Substitutions in a nanobody designed against a putative lumazine-binding protein

The target was a putative lumazine-binding protein from Pseudomonadota.

Target sequence: MSRLTALEAAIQAYLDTMYDGDLARFDQVFHPTAQLHGWREGKAICWPLAQYRELTAGRPSAKASGAQREEAILSLDLASDRSAIAKVRVRMGKMVFVDYLIFALLDGRWQITAKQFEPDA

Starting nanobody, numbered sequentially along the chain rather than by an antibody scheme: EVQLVESGGGLVQAGGSLRLSCAASGFTFIFDDMGWYRQAPGKQRVVVASIYWDLGEYYPDSVKGRFTISRDNAKNTVYLQMNSLKPEDTAVYYCAKYTIVNNKRHAHWGQGTQVTVSS

Predicted complex (target, then binder):
Amino acid sequence: MSRLTALEAAIQAYLDTMYDGDLARFDQVFHPTAQLHGWREGKAICWPLAQYRELTAGRPSAKASGAQREEAILSLDLASDRSAIAKVRVRMGKMVFVDYLIFALLDGRWQITAKQFEPDA
Amino acid sequence: EVQLVESGGGLVQAGGSLRLSCAASGFTFIFDDMGWYRQAPGKQRVVVASIYWDLGEYYPDSVKGRFTISRDNAKNTVYLQMNSLKPEDTAVYYCAKYTIVNNKRHAHWGQGTQVTVSS
Repeated sequence: MSRLTALEAAIQAYLDTMYDGDLARFDQVFHPTAQLHGWREGKAICWPLAQYRELTAGRPSAKASGAQREEAILSLDLASDRSAIAKVRVRMGKMVFVDYLIFALLDGRWQITAKQFEPDA
Repeated sequence: EVQLVESGGGLVQAGGSLRLSCAASGFTFIFDDMGWYRQAPGKQRVVVASIYWDLGEYYPDSVKGRFTISRDNAKNTVYLQMNSLKPEDTAVYYCAKYTIVNNKRHAHWGQGTQVTVSS
């Protein structure tokens, strides 16, 4: 599998996880040291991955709630065979976000090491 | 510190409506998941509505379509609109706030407000 094809699969796994809340896949897609930053109503959010994992675990998923799936891959940028950024749009609850996902190839697997999210109205 | 004060309970006839309020203080409201639970006599406390940081909502089937949770972040208040009430909805209703402390999810509870639905 090419590096790009593996990266696209990792992005799809991220999107699937945001929809169905599968914690086992969550743990495969995110590196344990990942940090999340984003904005809500003019205030900054800063979450270590463990906190985001507990927020995910503590609620029904969008799939369990019967929510319509809304997502798109907006861009990919490979700096090398081991470093990439993906820009995606994804529905989270009643909000839509633009996510910047920083990927690293670690232990033979593309993993998210940082997520910056911005409300898309 | 964290304070949750429920109000709006009372006696109502079946088919009627009530709106519960939960005034919240002592925390940054907009980042926290909030919920409403109820406890009928001799029964377990169960969730009847949740609203999350991303404004997503959850309702169990027993109340879906009849109950609506909402939040007003400017007023630090969570509401529960209860329509088409049934005698089975008779319970003490509790506001709940969830926080994450040391990467563990914790709940804070209010004192509750009684809702009684007569047939």

All structures and judgements of binding reported here were predicted by computation, and none was measured.

1. The variant combining Asp54 to Phe and Ile100 to Leu was predicted to bind far less tightly than the starting design, which remained the incumbent. The binder's Asp54, in CDR2, had formed a salt bridge with target Arg59, packed against Met92 and Gly93, and hydrogen-bonded to the target backbone at Gly93 and Lys94. Ile100, in CDR3, had rested on target Gln51, Glu54 and Leu55. The variant could not be placed reliably on the target. Losing the carboxylate was a plausible cause, although the two substitutions were not separated.

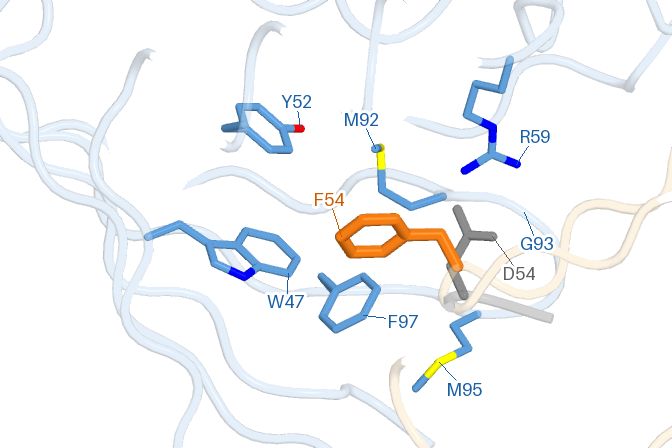
Asp54 to Phe is overlaid on the earlier pose, with the old side chain gray, the new one orange, and target residues including Arg59, Met92 and Gly93 blue. The close-ups each come from a single predicted structure, whose polar contacts are dashed; the description keeps to bonds found in a majority of the models.

2. As a variant of the incumbent, Ile100 to Gln with Arg105 to Lys was a much weaker binder in the prediction and was discarded. The binder's Ile100 had offered a nonpolar surface to a target helix, while Arg105 had lain against target Gly58 and hydrogen-bonded to its backbone. No convincing complex emerged. Glutamine is more polar than isoleucine and lysine lacks the broad guanidinium group of arginine, so either could have been responsible.

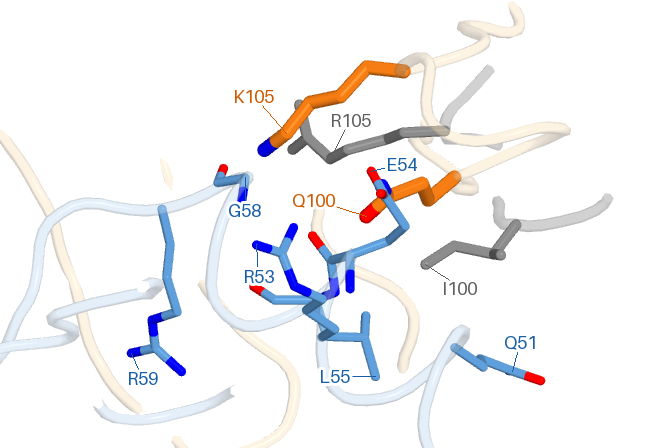
Ile100 to Gln and Arg105 to Lys are overlaid on the earlier pose near target Gln51, Glu54, Leu55 and Gly58.

3. Leu55 to Asp with Tyr58 to Phe gave a gain in predicted affinity, and this variant became the incumbent. The binder's Leu55, in CDR2, had only grazed target Arg40 and Lys94, whereas aspartate formed a salt bridge with Arg40. Binder Phe31 also came to pack against that arginine. Phe58 lay on target Pro60 as the tyrosine had, so that contact did not require the hydroxyl. The new charge pair seemed the likelier source of the gain, though neither substitution was tested alone.

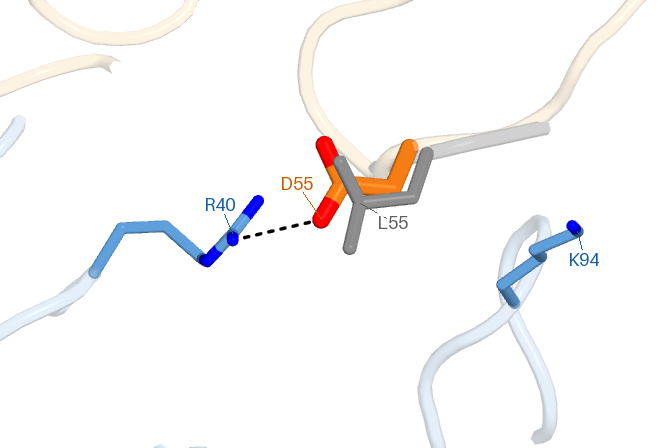
Leu55 to Asp in the binder is shown with target Arg40 and Lys94.

4. Predicted affinity for the variant carrying Trp53 to Asn and Arg105 to His fell sharply, and the incumbent stood. The binder's Trp53, in CDR2, had packed among target Trp47, Phe97 and Phe117 and made a backbone hydrogen bond to target Arg40, while Arg105 had touched target Gly58. The variant had no dependable binding geometry. A small polar amide would probably leave the aromatic patch poorly covered, though the histidine may also have contributed.

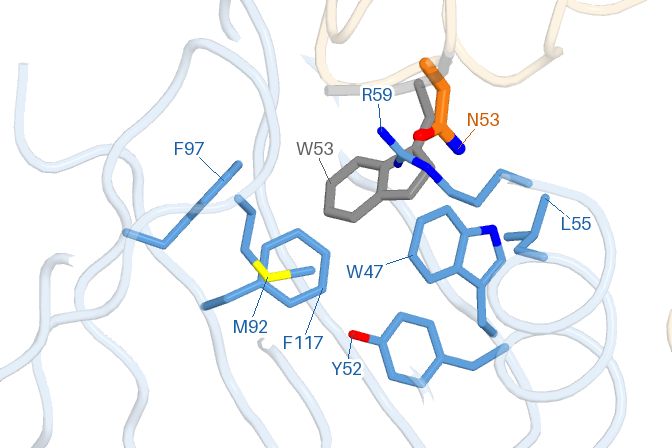
Trp53 to Asn is superposed on the earlier pose beside target Trp47, Phe97 and Phe117.

5. The effect of Phe29 to Ser and Asn102 to Asp on modelled binding was positive, and both were carried forward. Neither binder position, the first in CDR1 and the second in CDR3, made a persistent target contact before or after. Elsewhere, binder Trp53 gained packing against target Leu55, and binder Asn103 against target Ala50. The loops may have settled differently, but contacts at the substituted positions did not explain the improvement.

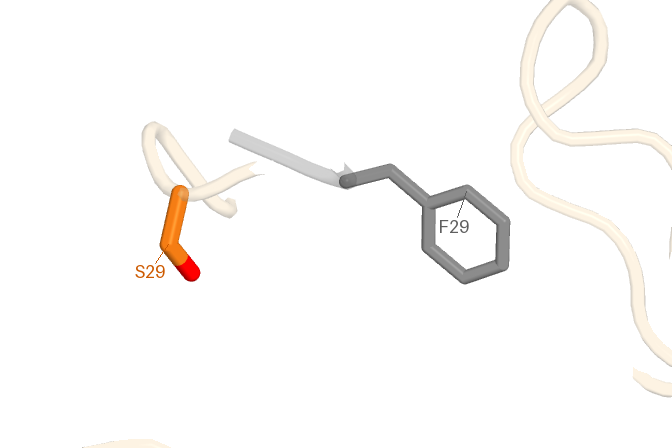
Phe29 to Ser is shown with the old binder laid onto the new pose and no target residue close enough to draw.

6. With Tyr52 to Phe and Trp53 to Ile, the nanobody was expected to bind far less tightly than the incumbent, and neither substitution was kept. The binder's Tyr52 had lain against Arg59 and Pro60 in a target loop, and Trp53 against target Trp47, Leu55, Phe97 and Phe117. The prediction did not settle on a bound arrangement. Both replacements were hydrophobic, which suggested that these CDR2 positions needed something more, perhaps the breadth of the indole or the tyrosine hydroxyl.

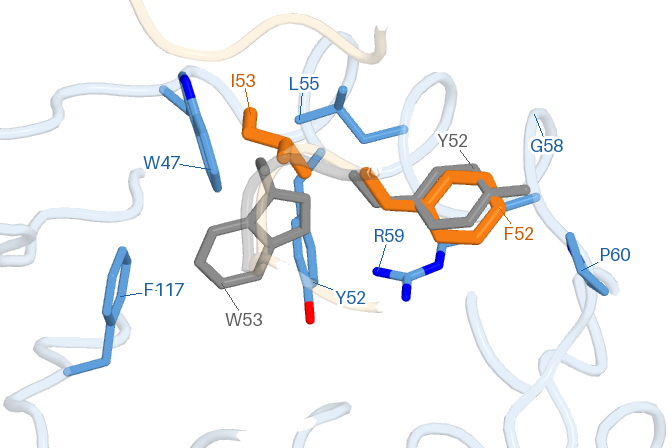
Binder substitutions Tyr52 to Phe and Trp53 to Ile are overlaid on the earlier pose near target Trp47, Arg59, Pro60 and Phe117.

7. Tyr52 to Leu made a much weaker predicted binder than the incumbent and was rejected. The binder's tyrosine had packed on target Arg59 and Pro60, but with leucine no trustworthy complex was obtained. This single substitution tied the loss to position 52. A flat ring can lie along arginine and proline side chains, and a branched aliphatic group presumably fitted that surface less well.

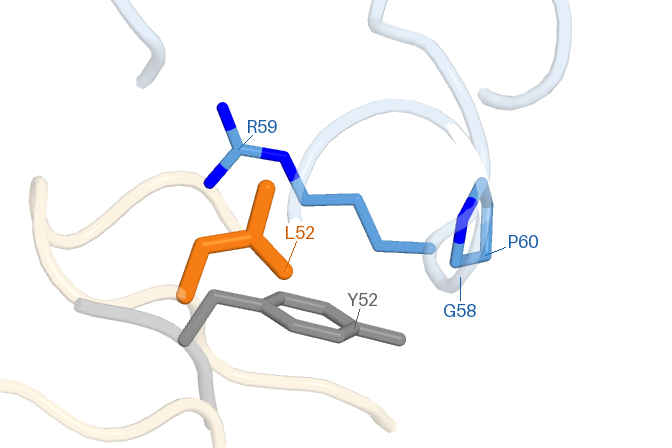
Tyr52 to Leu in the binder is shown with target Gly58, Arg59 and Pro60.

8. Gly56 to His with Arg105 to Ser brought a large loss of predicted affinity, leaving the incumbent in place. Both binder residues had been marginal contacts, with Gly56 brushing target Arg59 and Gly93, and Arg105 by now only skimming target Glu54 and Gly58. Even so, the variant could not be positioned with confidence. Histidine might have crowded CDR2 or disfavored a backbone conformation open to glycine, but the contacts alone did not account for the result.

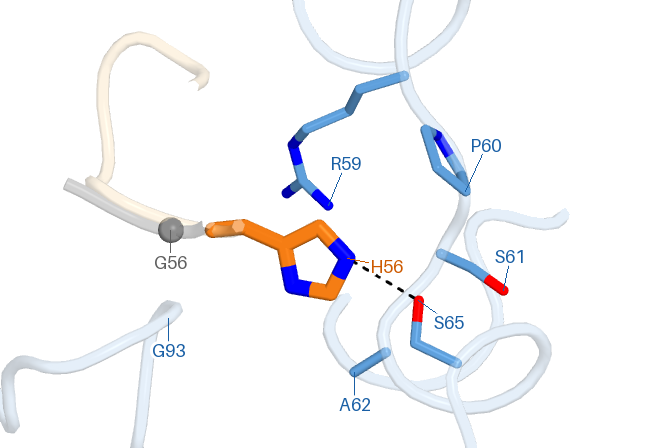
Gly56 to His is shown with target residues including Arg59, Pro60 and Gly93.

9. Predicted affinity for the variant with Trp53 to Tyr and Glu57 to Asp went down steeply, and it was set aside. In the incumbent, Trp53 covered the hydrophobic patch around target Trp47, and Glu57 both packed against target Lys94 and formed a salt bridge with it. No reliable pose was found, although aromaticity and charge were conserved. Reach may have mattered, since tyrosine has the smaller ring system and aspartate is one methylene shorter than glutamate.

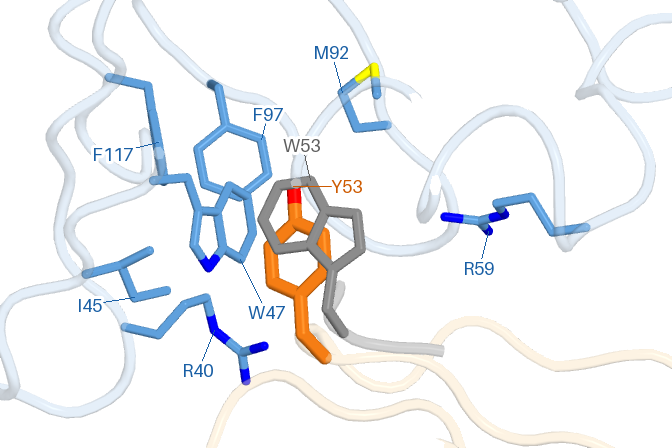
Trp53 to Tyr is laid onto the earlier pose among target Arg40, Trp47, Phe97 and Phe117.

10. The computed effect of Asp55 to Gly and Arg105 to Lys on binding was strongly negative, so the incumbent was retained. The binder's Asp55 had paired with target Arg40, despite lying near the like charge of target Glu41, whereas Arg105 had made only glancing contact. The variant's placement was uncertain. Glycine removed the carboxylate and may have loosened CDR2, which seemed a likelier explanation than the exchange of one peripheral basic residue for another.

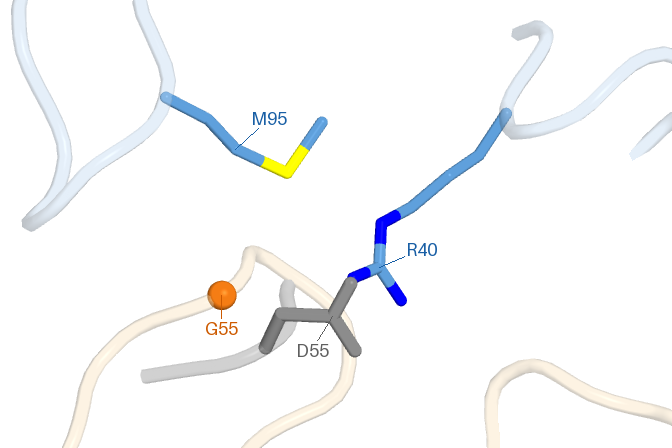
Asp55 to Gly is shown with target Arg40 and Met95.

11. The variant bearing Trp53 to Gln and Gly56 to Glu was modelled as binding much less tightly than the incumbent and was dropped. It yielded no credible complex. Glutamine put a flexible polar group where the binder's indole had met target Trp47, Leu55, Phe97 and Phe117, and glutamate added bulk and charge where glycine had just reached target Arg59 and Gly93. The result agreed with earlier losses involving each position without distinguishing between them.

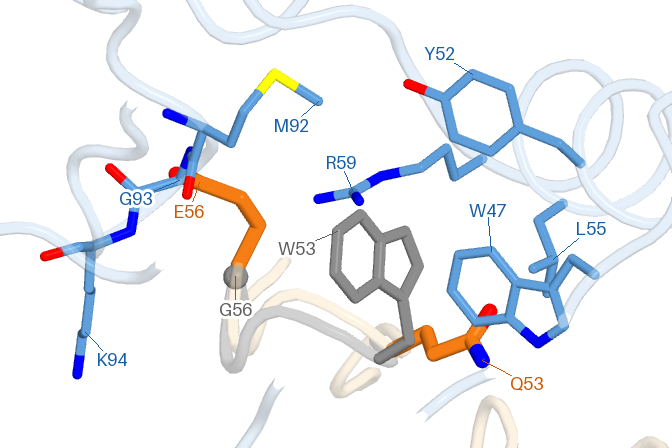
Trp53 to Gln and Gly56 to Glu are overlaid on the earlier pose near target Trp47, Leu55, Arg59 and Gly93.

12. As a variant of the incumbent, Ile100 to Trp was a stronger predicted binder and took its place. The binder's isoleucine had packed on target Gln51, Glu54 and Leu55, while tryptophan lay on Ala50, Gln51 and Glu54 of the same helix. Elsewhere in the binder, Trp53 gained contact with target Met92, Asp55 no longer sat close to target Glu41, and Asn103 lost its contact with target Ala50. The broad indole may have covered the helix better, or it may have helped indirectly by improving the seating of CDR2.

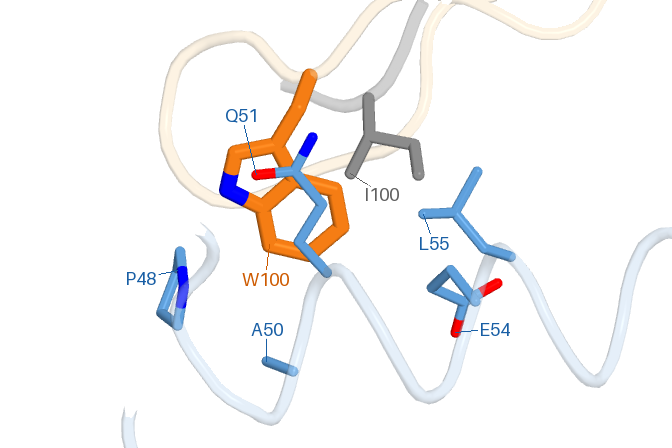
Ile100 to Trp is shown with target Pro48, Ala50, Gln51, Glu54 and Leu55.

13. Phe31 to Tyr with Tyr52 to Gly produced a large loss in predicted affinity and was not adopted. The binder's Phe31, in CDR1, had packed against target Arg40, Glu41, Lys43 and Ile45, and its Tyr52 against target Arg59 and Pro60. No well-defined binding mode remained. Removing the ring at position 52 could have sufficed, given the result with leucine, so the effect of the added hydroxyl at position 31 stayed unknown.

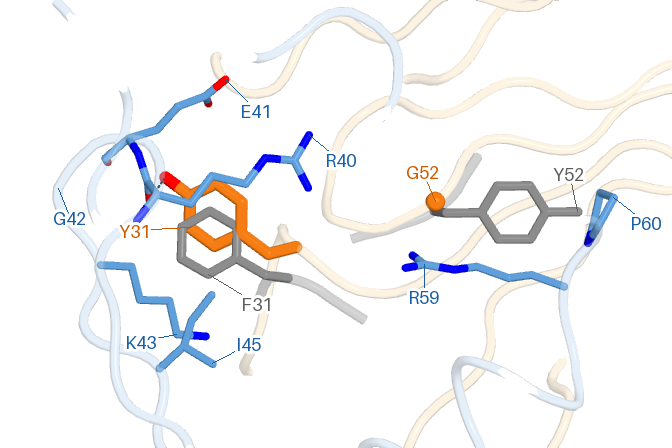
Binder substitutions Phe31 to Tyr and Tyr52 to Gly are shown with target residues including Arg40, Lys43, Ile45, Arg59 and Pro60.

14. Predicted affinity for the variant with Phe31 to Asn and Asp54 to Thr dropped far below that of the incumbent, which was kept. The complex could not be modelled with confidence. Asparagine lacked the ring that had rested on target Ile45 and its neighbors, and threonine, though able to form hydrogen bonds, could not replace the salt bridge to target Arg59. Either deficit might have explained the loss.

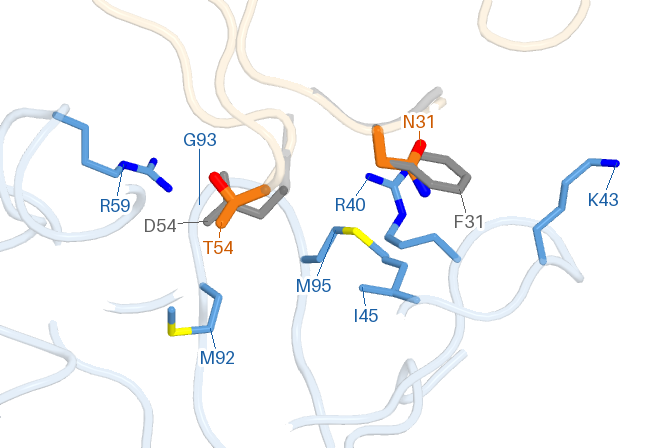
Phe31 to Asn and Asp54 to Thr are superposed on the earlier pose near target Lys43, Ile45, Arg59 and Gly93.

15. The effect of Tyr52 to Phe and Trp100 to Tyr on predicted binding was strongly negative, and the incumbent stood. Here a bound pose persisted. Binder Phe52 still packed on target Arg59 and Pro60, and Tyr100 met target Gln51, Glu54 and Leu55, as isoleucine once had. Binder Asn103 regained target Ala50, but Trp53 lost its packing on target Leu55 and framework Asn73 lost its packing on target Glu41. These modest shifts did not readily explain so large a loss, which could have reflected the missing hydroxyl at position 52, the smaller ring at position 100, or both.

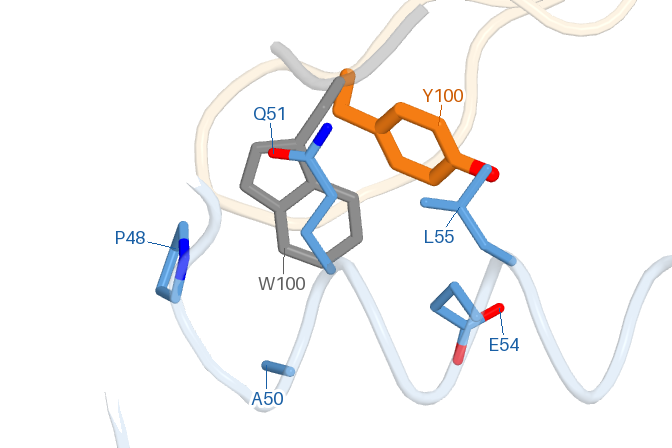
Trp100 to Tyr is shown with target Pro48, Ala50, Gln51, Glu54 and Leu55.

16. Taken alone, Tyr52 to Asp was predicted to make the nanobody bind far less tightly than the incumbent, and it was discarded. Although the binder's tyrosine had lain beside target Arg59, an acid in its place gave no reliable complex. Together with the leucine variant, this suggested that the position depended on ring packing against target Arg59 and Pro60, which an opposite charge could not replace.

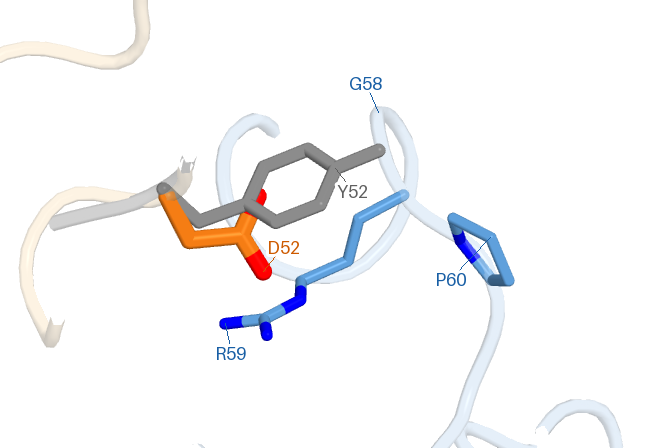
Tyr52 to Asp in the binder is overlaid on the earlier pose beside target Gly58, Arg59 and Pro60.

17. Introduced into the incumbent, Asp55 to Gln gave a much weaker predicted binder and was not retained. The salt bridge to target Arg40 disappeared, and the glutamine packed against target Lys94 instead. Binder Ile30 also lost its packing on target Lys43, as did binder Phe31 and Asn73 on target Glu41. The charge pair therefore probably helped to hold this stretch of the target against the nanobody, consistent with the poorer predictions for designs carrying leucine or glycine at position 55.

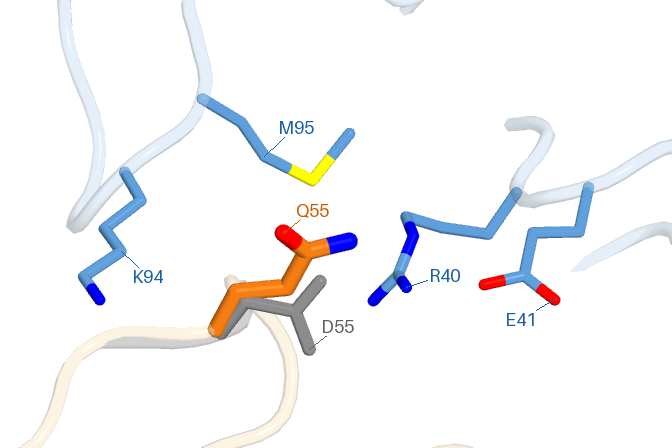
Asp55 to Gln is shown with target Arg40, Glu41, Lys94 and Met95.

The best design overall was variant 12, which carried Phe29 to Ser, Leu55 to Asp, Tyr58 to Phe, Ile100 to Trp and Asn102 to Asp. It was predicted to bind far better than the starting nanobody, and its interface was modelled with confidence.

Final sequence: EVQLVESGGGLVQAGGSLRLSCAASGFTSIFDDMGWYRQAPGKQRVVVASIYWDDGEFYPDSVKGRFTISRDNAKNTVYLQMNSLKPEDTAVYYCAKYTWVDNKRHAHWGQGTQVTVSS

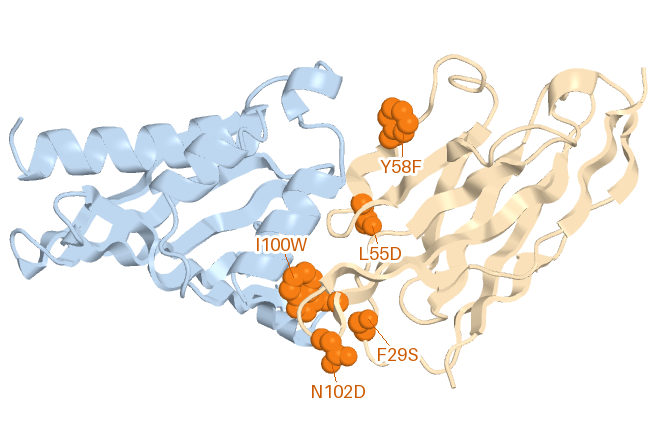
The whole final complex is shown with the target pale blue, the binder pale orange, and the side chains that differ from the start as orange spheres.

The predictions favored an interface carried mainly by aromatic and acidic residues in CDR2. Binder Trp53 covered target Trp47, Leu55, Met92 and Phe97, while binder Tyr52 lay against target Arg59 and Pro60, with Phe58 sharing the proline. The binder's Asp54, Asp55 and Glu57 paired with target Arg59, Arg40 and Lys94, respectively, and Asp54 also hydrogen-bonded to the target backbone. Outside CDR2, the favored design placed Phe31 on the target segment from Arg40 to Ile45 and a large aromatic residue, Trp100, on the target helix at Ala50, Gln51 and Glu54.

Single substitutions gave the clearest support to tyrosine at binder position 52, aspartate at 55 and tryptophan at 100. The predictions argued against an aliphatic or acidic residue at 52 and against neutralizing 55. They also disfavored variants that shrank Trp53, removed the charge of Asp54 or added a side chain at Gly56, although those cautions rested on paired substitutions and were less certain.